# Nanobody design against a DUF2250 protein

A helical leucine, met by several binder side chains at once, marks this site on a DUF2250 domain-containing protein from Nanoarchaeota. It forms a hydrophobic patch with neighbouring leucines, bordered by lysines and acidic residues.

Target sequence: MKDEEIKLLAKLLSTDPDYLKIMEHLKIANVDYIKNINKYTKIDIDKIQKIILELLDLKIVEEVHLKTVKRTTARLKKQFQVRMHHTYYRLTNLGKLVYRYLRDSK

Starting nanobody (VHH): EVQLVESGGGLVQPGGSLTLSCAASGFTSPADLMAWYRQAPGKKRELVAYIFSDGLKAYMKSVKGRFTISRDNAKNSVYLQMNSLRAEDTAVYYCAAVDAEDDGLYWGQGTLVTVSS

Modelled complex:
Amino acid sequence: MKDEEIKLLAKLLSTDPDYLKIMEHLKIANVDYIKNINKYTKIDIDKIQKIILELLDLKIVEEVHLKTVKRTTARLKKQFQVRMHHTYYRLTNLGKLVYRYLRDSK
Amino acid sequence: EVQLVESGGGLVQPGGSLTLSCAASGFTSPADLMAWYRQAPGKKRELVAYIFSDGLKAYMKSVKGRFTISRDNAKNSVYLQMNSLRAEDTAVYYCAAVDAEDDGLYWGQGTLVTVSS
């Protein structure tokens, strides 16, 4: 995608300030999940879900599958697998560029 | 004065098809980015698809494979071919355009699409 096209896409997203709020949070946090995004942005969970789905479709955001850490709880040899039950998201490289234009056009 | 005028909305049965058109006027050159949005009753306006003047385009997953966006730069017009329509596609559809020259975002008045038996 050309740089001018990234700027135009950012302008299109500027219609709702919640895009910038969510993308700014992800830029600062590096990676996060929807409930925590709600906690820090104060945007309704349903709206965050919708915006995240749109940003995924636009390839501005991507899912991050956190590594499963196998742990032994027996301290000796017991394996204990800690699973992350949240889907984590982060800005893609495109998303960082779009965020820059959104931030700077405010 | 820049104007965007949508047309082609109407009543259609589930599984049916419609073509929406949007004619843009008042631009000194073809708009760099054109898009379709929709707003269902009681919901926020949402992006459906966009297309750049060079033909680069994207679709929301909810419409991908059913809708096709296209444009005619000579007419400064954008189209949305909607196939396999569903009740959830019922909305007012809006044309949007972004002009890189003035960094302006422009909207049409909307055209109503109703998908009902």

Every structure and binding outcome here is computed, with no measurement behind it. Numbering is sequential along each chain and follows no antibody scheme.

That leucine is target L12, which binder L33, A35 and Y37 cover at the start. Binder D32, L33, F52 and V98 surround target L8, while binder Y50 reaches target L9 and L58. Each mutant is made from the working design, the best so far, and its mutations carry forward only if it improves on that design.

## 1. S29G

Binder S29, in CDR1, has no steady contact with the target. The S29G mutant's predicted grip is far looser than before, and it cannot be placed reliably on the target. Contacts do not explain this, though glycine may make the loop too flexible.

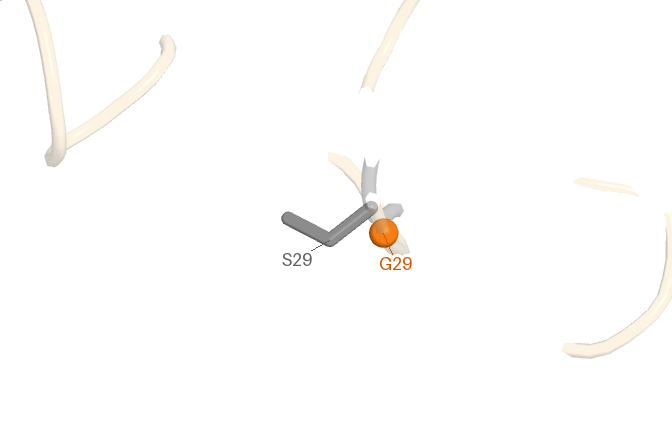
S29G, with the old side chain gray and the new residue orange; target residues, blue in close-ups, are too distant to appear. Here and below, any dashes link polar atoms that lie close in one sampled model; the text counts only contacts that most of the models share.

## 2. D32W/A100F/L105D

Binder D32 rests on target L8, binder A100 grazes target E4 and L8, and binder L105 lies against target T15. With the working design as the baseline, these mutations sharply lower predicted affinity. No dependable binding pose emerges. The new rings may crowd target L8, and aspartate may be a poor substitute for leucine's nonpolar contact.

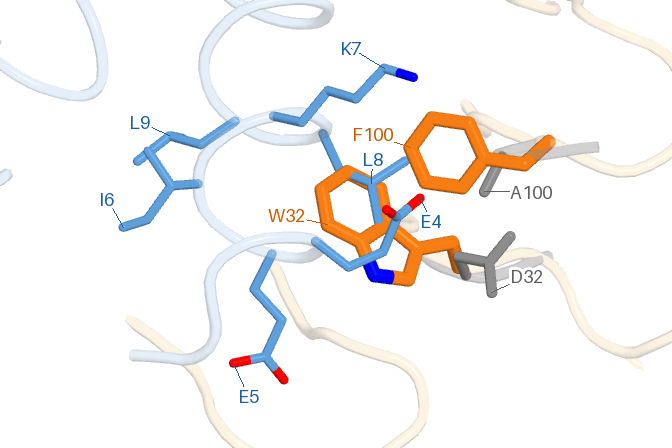
D32W and A100F laid onto the earlier design's pose, beside target E4 through L9.

## 3. Y50V/D54W/A100S/L105I

Binder Y50 covers target L9 and L58, and binder D54 pairs with target K2 while lying near the like charge of E5. Binder A100 brushes target E4 and L8, and binder L105 meets target T15. If these mutations are introduced, binding is expected to weaken greatly. The mutant's position is uncertain. Losing the tyrosine's reach or the salt bridge could be responsible.

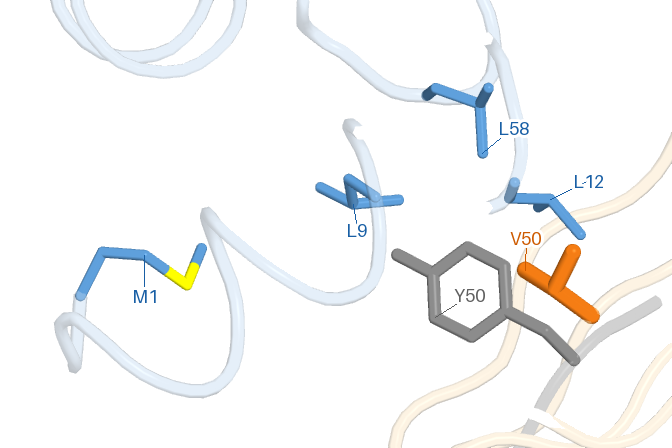
Y50V with target M1, L9, L12 and L58.

## 4. A100G

Binder A100, in CDR3, only skims target E4 and L8. The predicted affinity conferred by A100G roughly equals that of the working design, so the mutation is not kept. Glycine still skims target L8, and binder D103 gains a salt bridge to target K7. The alanine methyl group appears to contribute little.

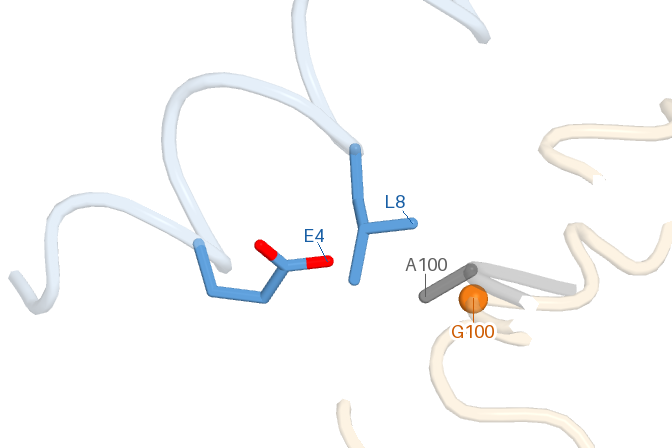
A100G with target E4 and L8.

## 5. L56K

Binder L56, in CDR2, leans on target M1. For binding to the target, L56K is predicted to be beneficial, and this mutant becomes the working design.

The lysine forms a salt bridge with target E5, although it also approaches the positive target K2. Binder D54 loses its bridge to target K2, and binder M60 leaves target E54. In the framework, binder K44 escapes the like charge of target K47 and gains a hydrogen bond to Y19, packing with I51 and a salt bridge to E54. Giving target E5 a positive partner plausibly helps, but these distant shifts may contribute too.

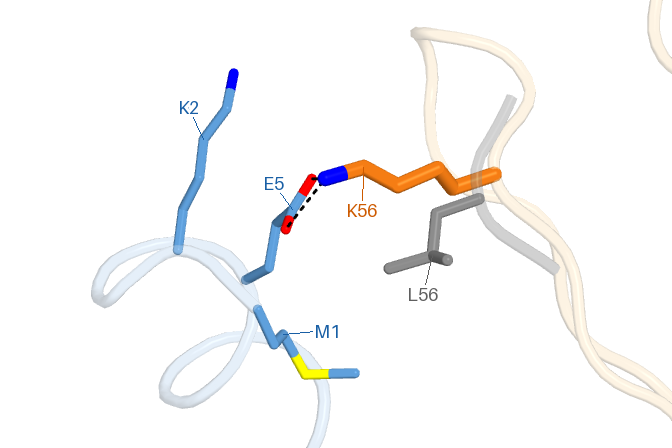
L56K with target M1, K2 and E5.

## 6. L33Y/A35F/V98D/D103W

Binder L33, A35 and V98 together cover target L8, L12 and K11. Binder D103 holds target K11 through packing, a salt bridge and a backbone hydrogen bond. This mutant's modelled grip is far looser than before, with no trustworthy pose. Larger rings may not fit over the leucines, V98D brings charge to a greasy surface, and tryptophan cannot form the salt bridge.

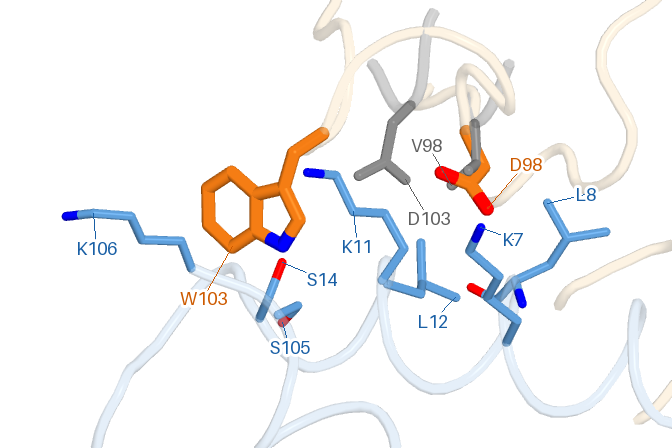
D103W and V98D superimposed on the earlier pose, near target K7, L8, K11, L12 and S14.

## 7. D54Q/D103S/G104A/L105S

Binder D54 sits near the like-charged target E5. In CDR3, D103 holds target K11, G104 grazes it, and L105 rests on target T15. Relative to the working design, the combination lowers predicted affinity.

Binder Q54, S103 and A104 make no steady contacts, and S105 only brushes target K11 and T15. Binder K44 loses its links to target Y19, I51 and E54. New backbone hydrogen bonds from binder D99 and A100 to target K11, and binder M60's return to target E54, apparently do not make up for these losses.

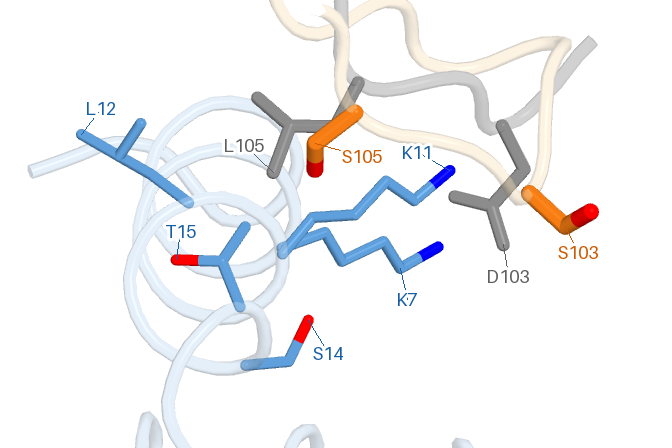
L105S and D103S with target K7, K11, L12, S14 and T15.

## 8. A35Y/Y50R/D103F

Binder A35 touches target L12, binder Y50 spans target L9 and L58, and binder D103 pairs with target K11. If all three change, binding is expected to weaken severely. No clear placement is found. Tyrosine may overfill the alanine's space, arginine would put charge among leucines, and phenylalanine offers the target lysine no opposite charge.

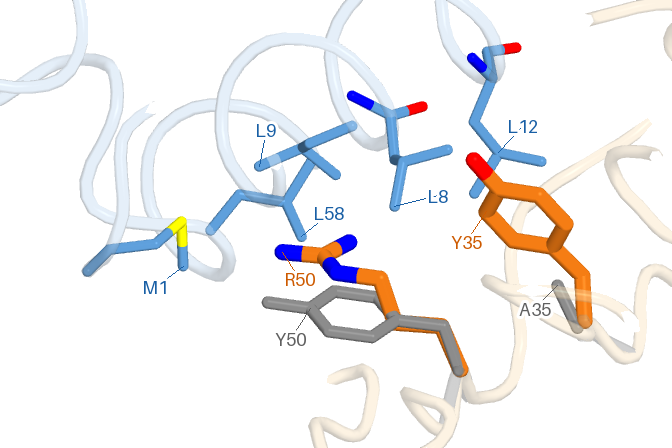
Y50R and A35Y laid onto the earlier pose, with target M1, L8, L9, L12 and L58.

## 9. L33F/D54E/K56N/G104E

Binder L33 nestles against target L8 and L12, and binder G104 skims target K11. Binder D54 lies near target E5, which binder K56 bridges. The computed affinity of this mutant trails that of the working design by a wide margin. Its contacts cannot be assigned, but crowding at the leucines and loss of the salt bridge are plausible causes.

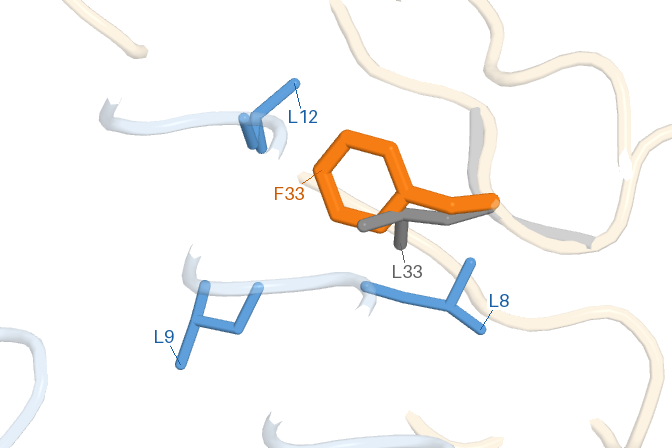
L33F overlaid on the earlier pose, with target L8, L9 and L12.

## 10. A31F/K57P/A58L

Binder A31 in CDR1 and K57 and A58 in CDR2 have no steady target contacts. For binding, the three mutations together are predicted to be beneficial, and they join L56K in the working design.

The new binder L58 settles against the target's own L58, while binder F31 and P57 remain out of contact. Binder K56 no longer sits close to target K2, and binder K44 loses target Y19 and I51. Wider coverage of the leucine patch is the likeliest explanation, though proline may also stiffen CDR2 and no mutation is tested alone.

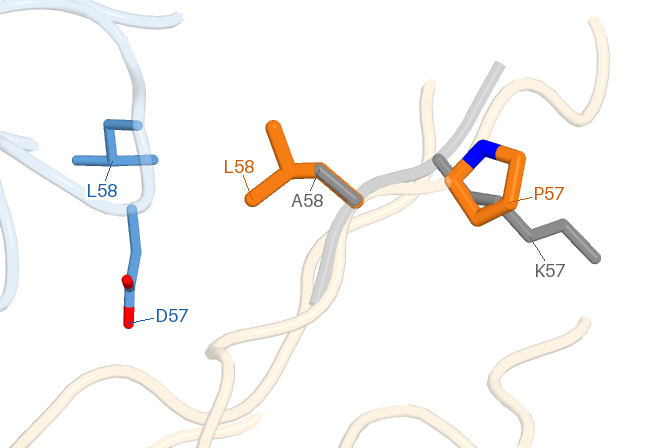
Binder A58L and K57P with target D57 and L58.

## 11. Y50L/F52S/D103L

Binder Y50 now covers target L9, L12 and L58, binder F52 lies on target E5 and L8, and binder D103 holds target K11. The mutant's predicted grip is much looser than before, and its pose is unresolved. Removing both rings probably uncovers much of the hydrophobic patch, while D103L gives up a salt bridge.

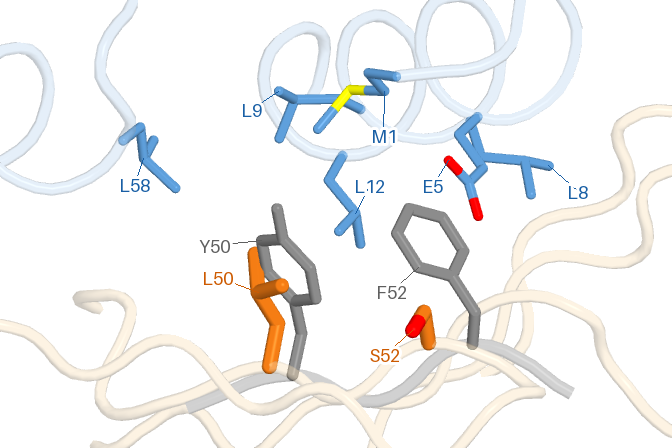
Y50L and F52S with target M1, E5, L8, L9, L12 and L58.

## 12. D32L/L33K/Y50L

Binder D32 and L33 share target L8, and binder L33 and Y50 share target L12, with the tyrosine extending to target L9 and L58. Against the working design, these mutations greatly lower modelled affinity. No convincing complex results. Burying a lysine among leucines is probably costly, and the smaller side chain at binder position 50 may leave a gap.

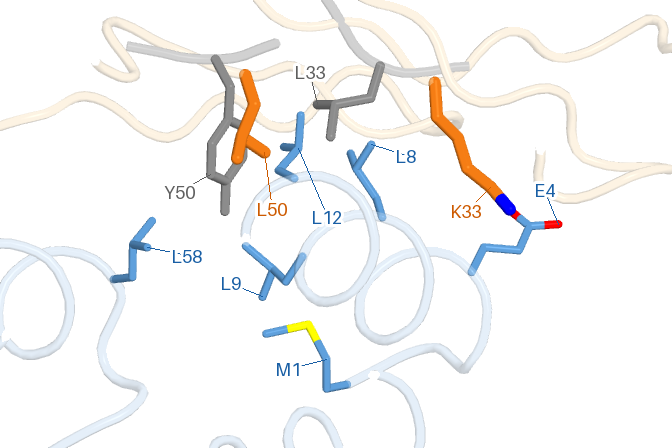
Y50L and L33K with target M1, E4, L8, L9, L12 and L58.

## 13. P30I/A100G/D102R/G104L

Binder P30 and D102 have no steady target partner, while binder A100 and G104 lightly touch target L8 and K11, respectively. If these mutations are introduced, binding is expected to improve, and all four enter the working design.

Binder I30 and R102 stay out of contact, and G100 and L104 keep the same light touches. Target K50 loses its packing with binder K44 and its salt bridge with binder E46, and now lies near the like-charged binder K43. These contacts do not explain the gain, which may come from loop shape. A100G alone made little difference earlier, suggesting that the other mutations or the combination matter.

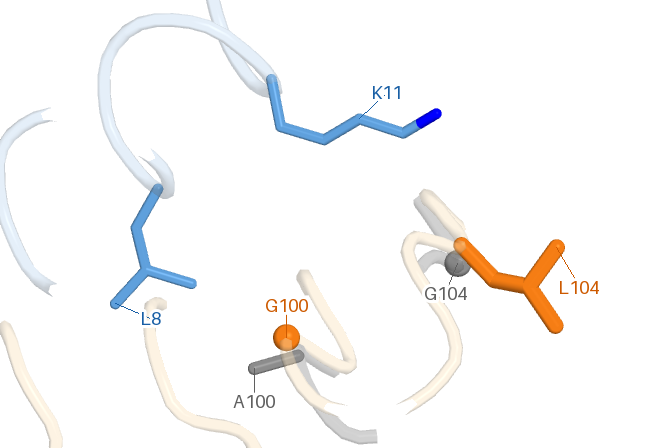
A100G and G104L with target L8 and K11.

## 14. L33Y/L58Y/G100F/D103Y

Binder L33 meets target L8 and L12, and binder L58 meets target L58. Binder G100 grazes target L8, and binder D103 bridges to target K11. The predicted affinity conferred by these aromatic residues falls far below that of the working design. The binder has no reliable placement, perhaps because the rings overfill the interface while target K11 loses its acidic partner.

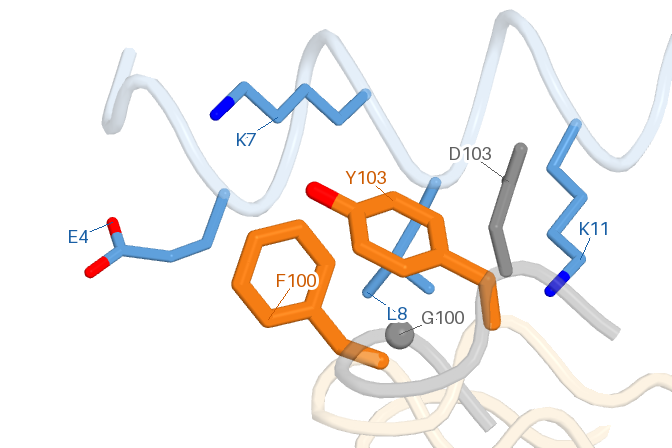
D103Y and G100F with target E4, K7, L8 and K11.

## 15. D32F/A35L/Y50W/V98D

Binder D32, A35, Y50 and V98 all lie on the target's leucine patch, with V98 also against target K11. For binding, this set is predicted to be very harmful. The mutant's interface cannot be defined. Enlarging three side chains may hold the surfaces apart, and aspartate at binder position 98 would be costly to bury beside target L8.

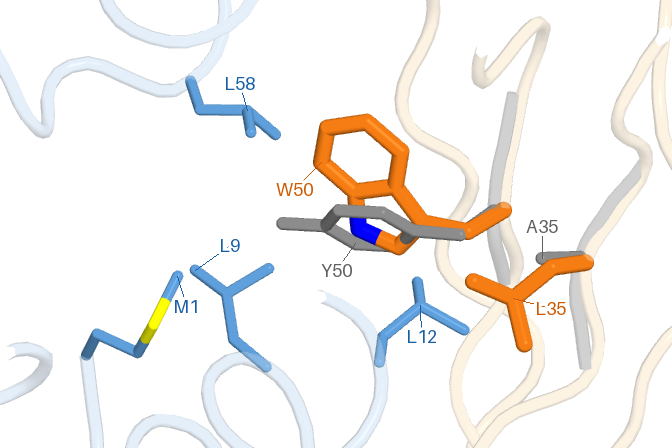
Y50W and A35L placed on the earlier pose, with target M1, L9, L12 and L58.

## 16. K56R

Binder K56 forms a salt bridge with target E5. The K56R mutant's computed grip is about as tight as before, so lysine stays. Arginine keeps the bridge. Binder E46 regains its pairing with target K50, binder K43 is no longer close to that lysine, and binder K61 rests against target D57, all without clear net benefit. Positive charge seems to matter more here than the side chain's exact shape.

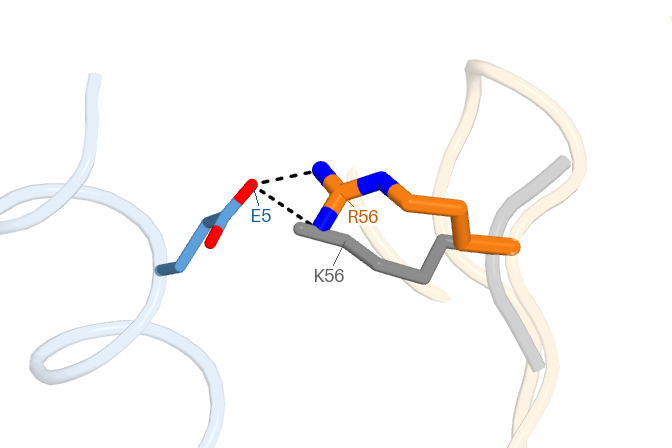
K56R with target E5.

## 17. Y50W/A96G/G100R/D103E

Binder Y50 covers target L9, L12 and L58, and binder D103 holds target K11. Binder A96 and G100 just reach target L12 and L8, respectively. With the working design as the baseline, the mutations steeply lower predicted affinity, leaving no credible pose. Tryptophan or arginine may be too bulky, and glutamate keeps the charge but may misplace it.

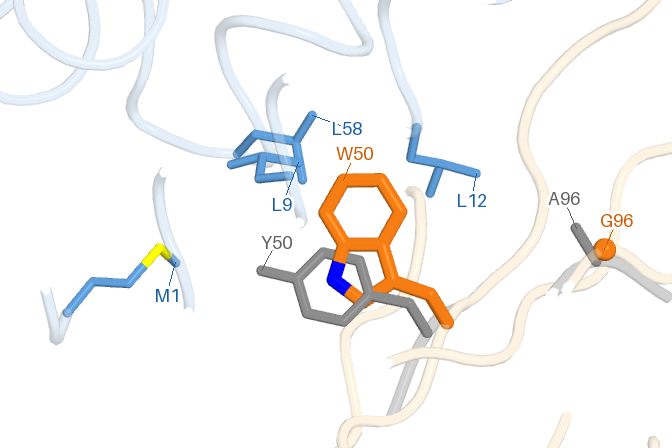
Y50W and A96G with target M1, L9, L12 and L58.

## 18. L33F/K56A/G100K

Binder L33 sits on target L8 and L12, binder K56 pairs with target E5, and binder G100 skims target L8. If these mutations are made, binding is expected to weaken greatly. The bound arrangement is uncertain. As in mutant 9, a ring at binder position 33 accompanies removal of the charge at 56, so their effects cannot be separated.

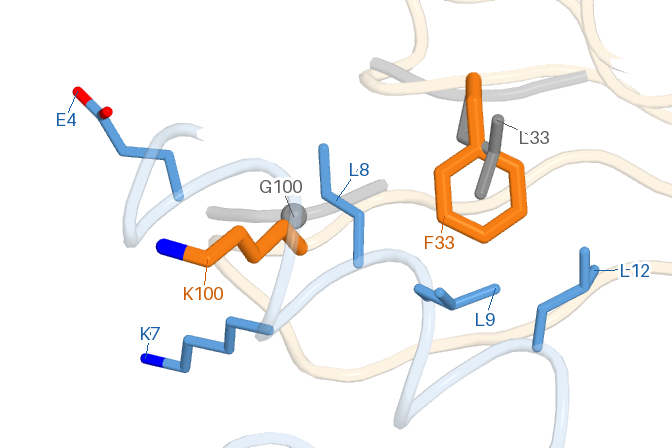
L33F and G100K laid onto the earlier pose, with target E4, K7, L8, L9 and L12.

## 19. I30T/F31L/D103N/L104I

Binder I30 and F31 make no steady target contact. Binder D103 bridges to target K11, which binder L104 brushes. The predicted affinity of this mutant about equals that of the working design, which stays unchanged.

Binder N103 loses the salt bridge but keeps the packing and backbone hydrogen bond with target K11. Binder I104 still brushes that lysine, and T30 and L31 remain out of contact. Shape may therefore count for more than charge at position 103, unless the other mutations compensate.

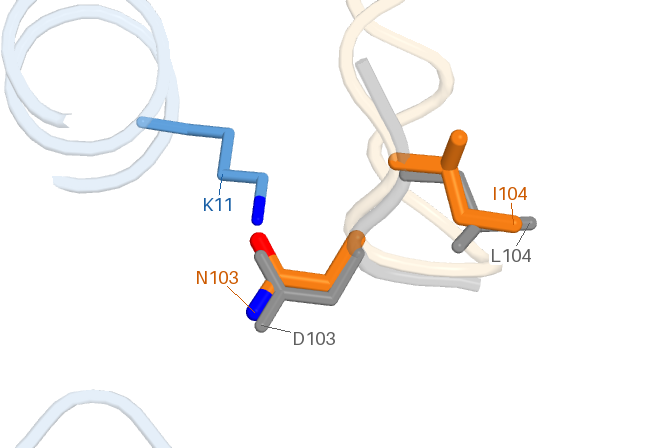
D103N and L104I with target K11.

## The final design and what the target wants

The best design is mutant 13, which carries P30I/A31F/L56K/K57P/A58L/A100G/D102R/G104L. It is predicted to bind far better than the starting nanobody, and its interface is modelled with confidence.

Final sequence: EVQLVESGGGLVQPGGSLTLSCAASGFTSIFDLMAWYRQAPGKKRELVAYIFSDGKPLYMKSVKGRFTISRDNAKNSVYLQMNSLRAEDTAVYYCAAVDGERDLLYWGQGTLVTVSS

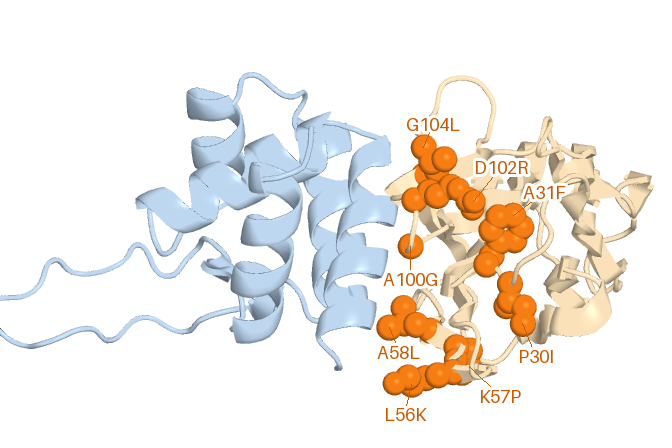
The final complex, with the target pale blue, the binder pale orange and side chains that differ from the start as orange spheres.

The predictions favor a close-fitting, mostly nonpolar cover for target L8, L9, L12 and L58. The binder supplies it with small A35, aliphatic L33, L58 and V98, and aromatic Y50 and F52, with D32 alongside. Its framework Y37, L47 and M60 extend that cover, and its L105 and W107 rest on target T15.

At the rim, they favor lysine or arginine at binder position 56, facing target E5, and aspartate or apparently asparagine at 103, against target K11. Binder K44 also pairs with target E54 in the final model, though its contacts shift between designs.

They disfavor added bulk or new charge over the leucines. Every mutant that changes binder position 32, 33, 35, 50, 52 or 98 has far weaker predicted binding, although each carries several mutations, so individual blame is uncertain. S29G is to be avoided even though the serine has no steady contact. The predicted gains come from keeping the core intact and changing its edges and the nearby loops.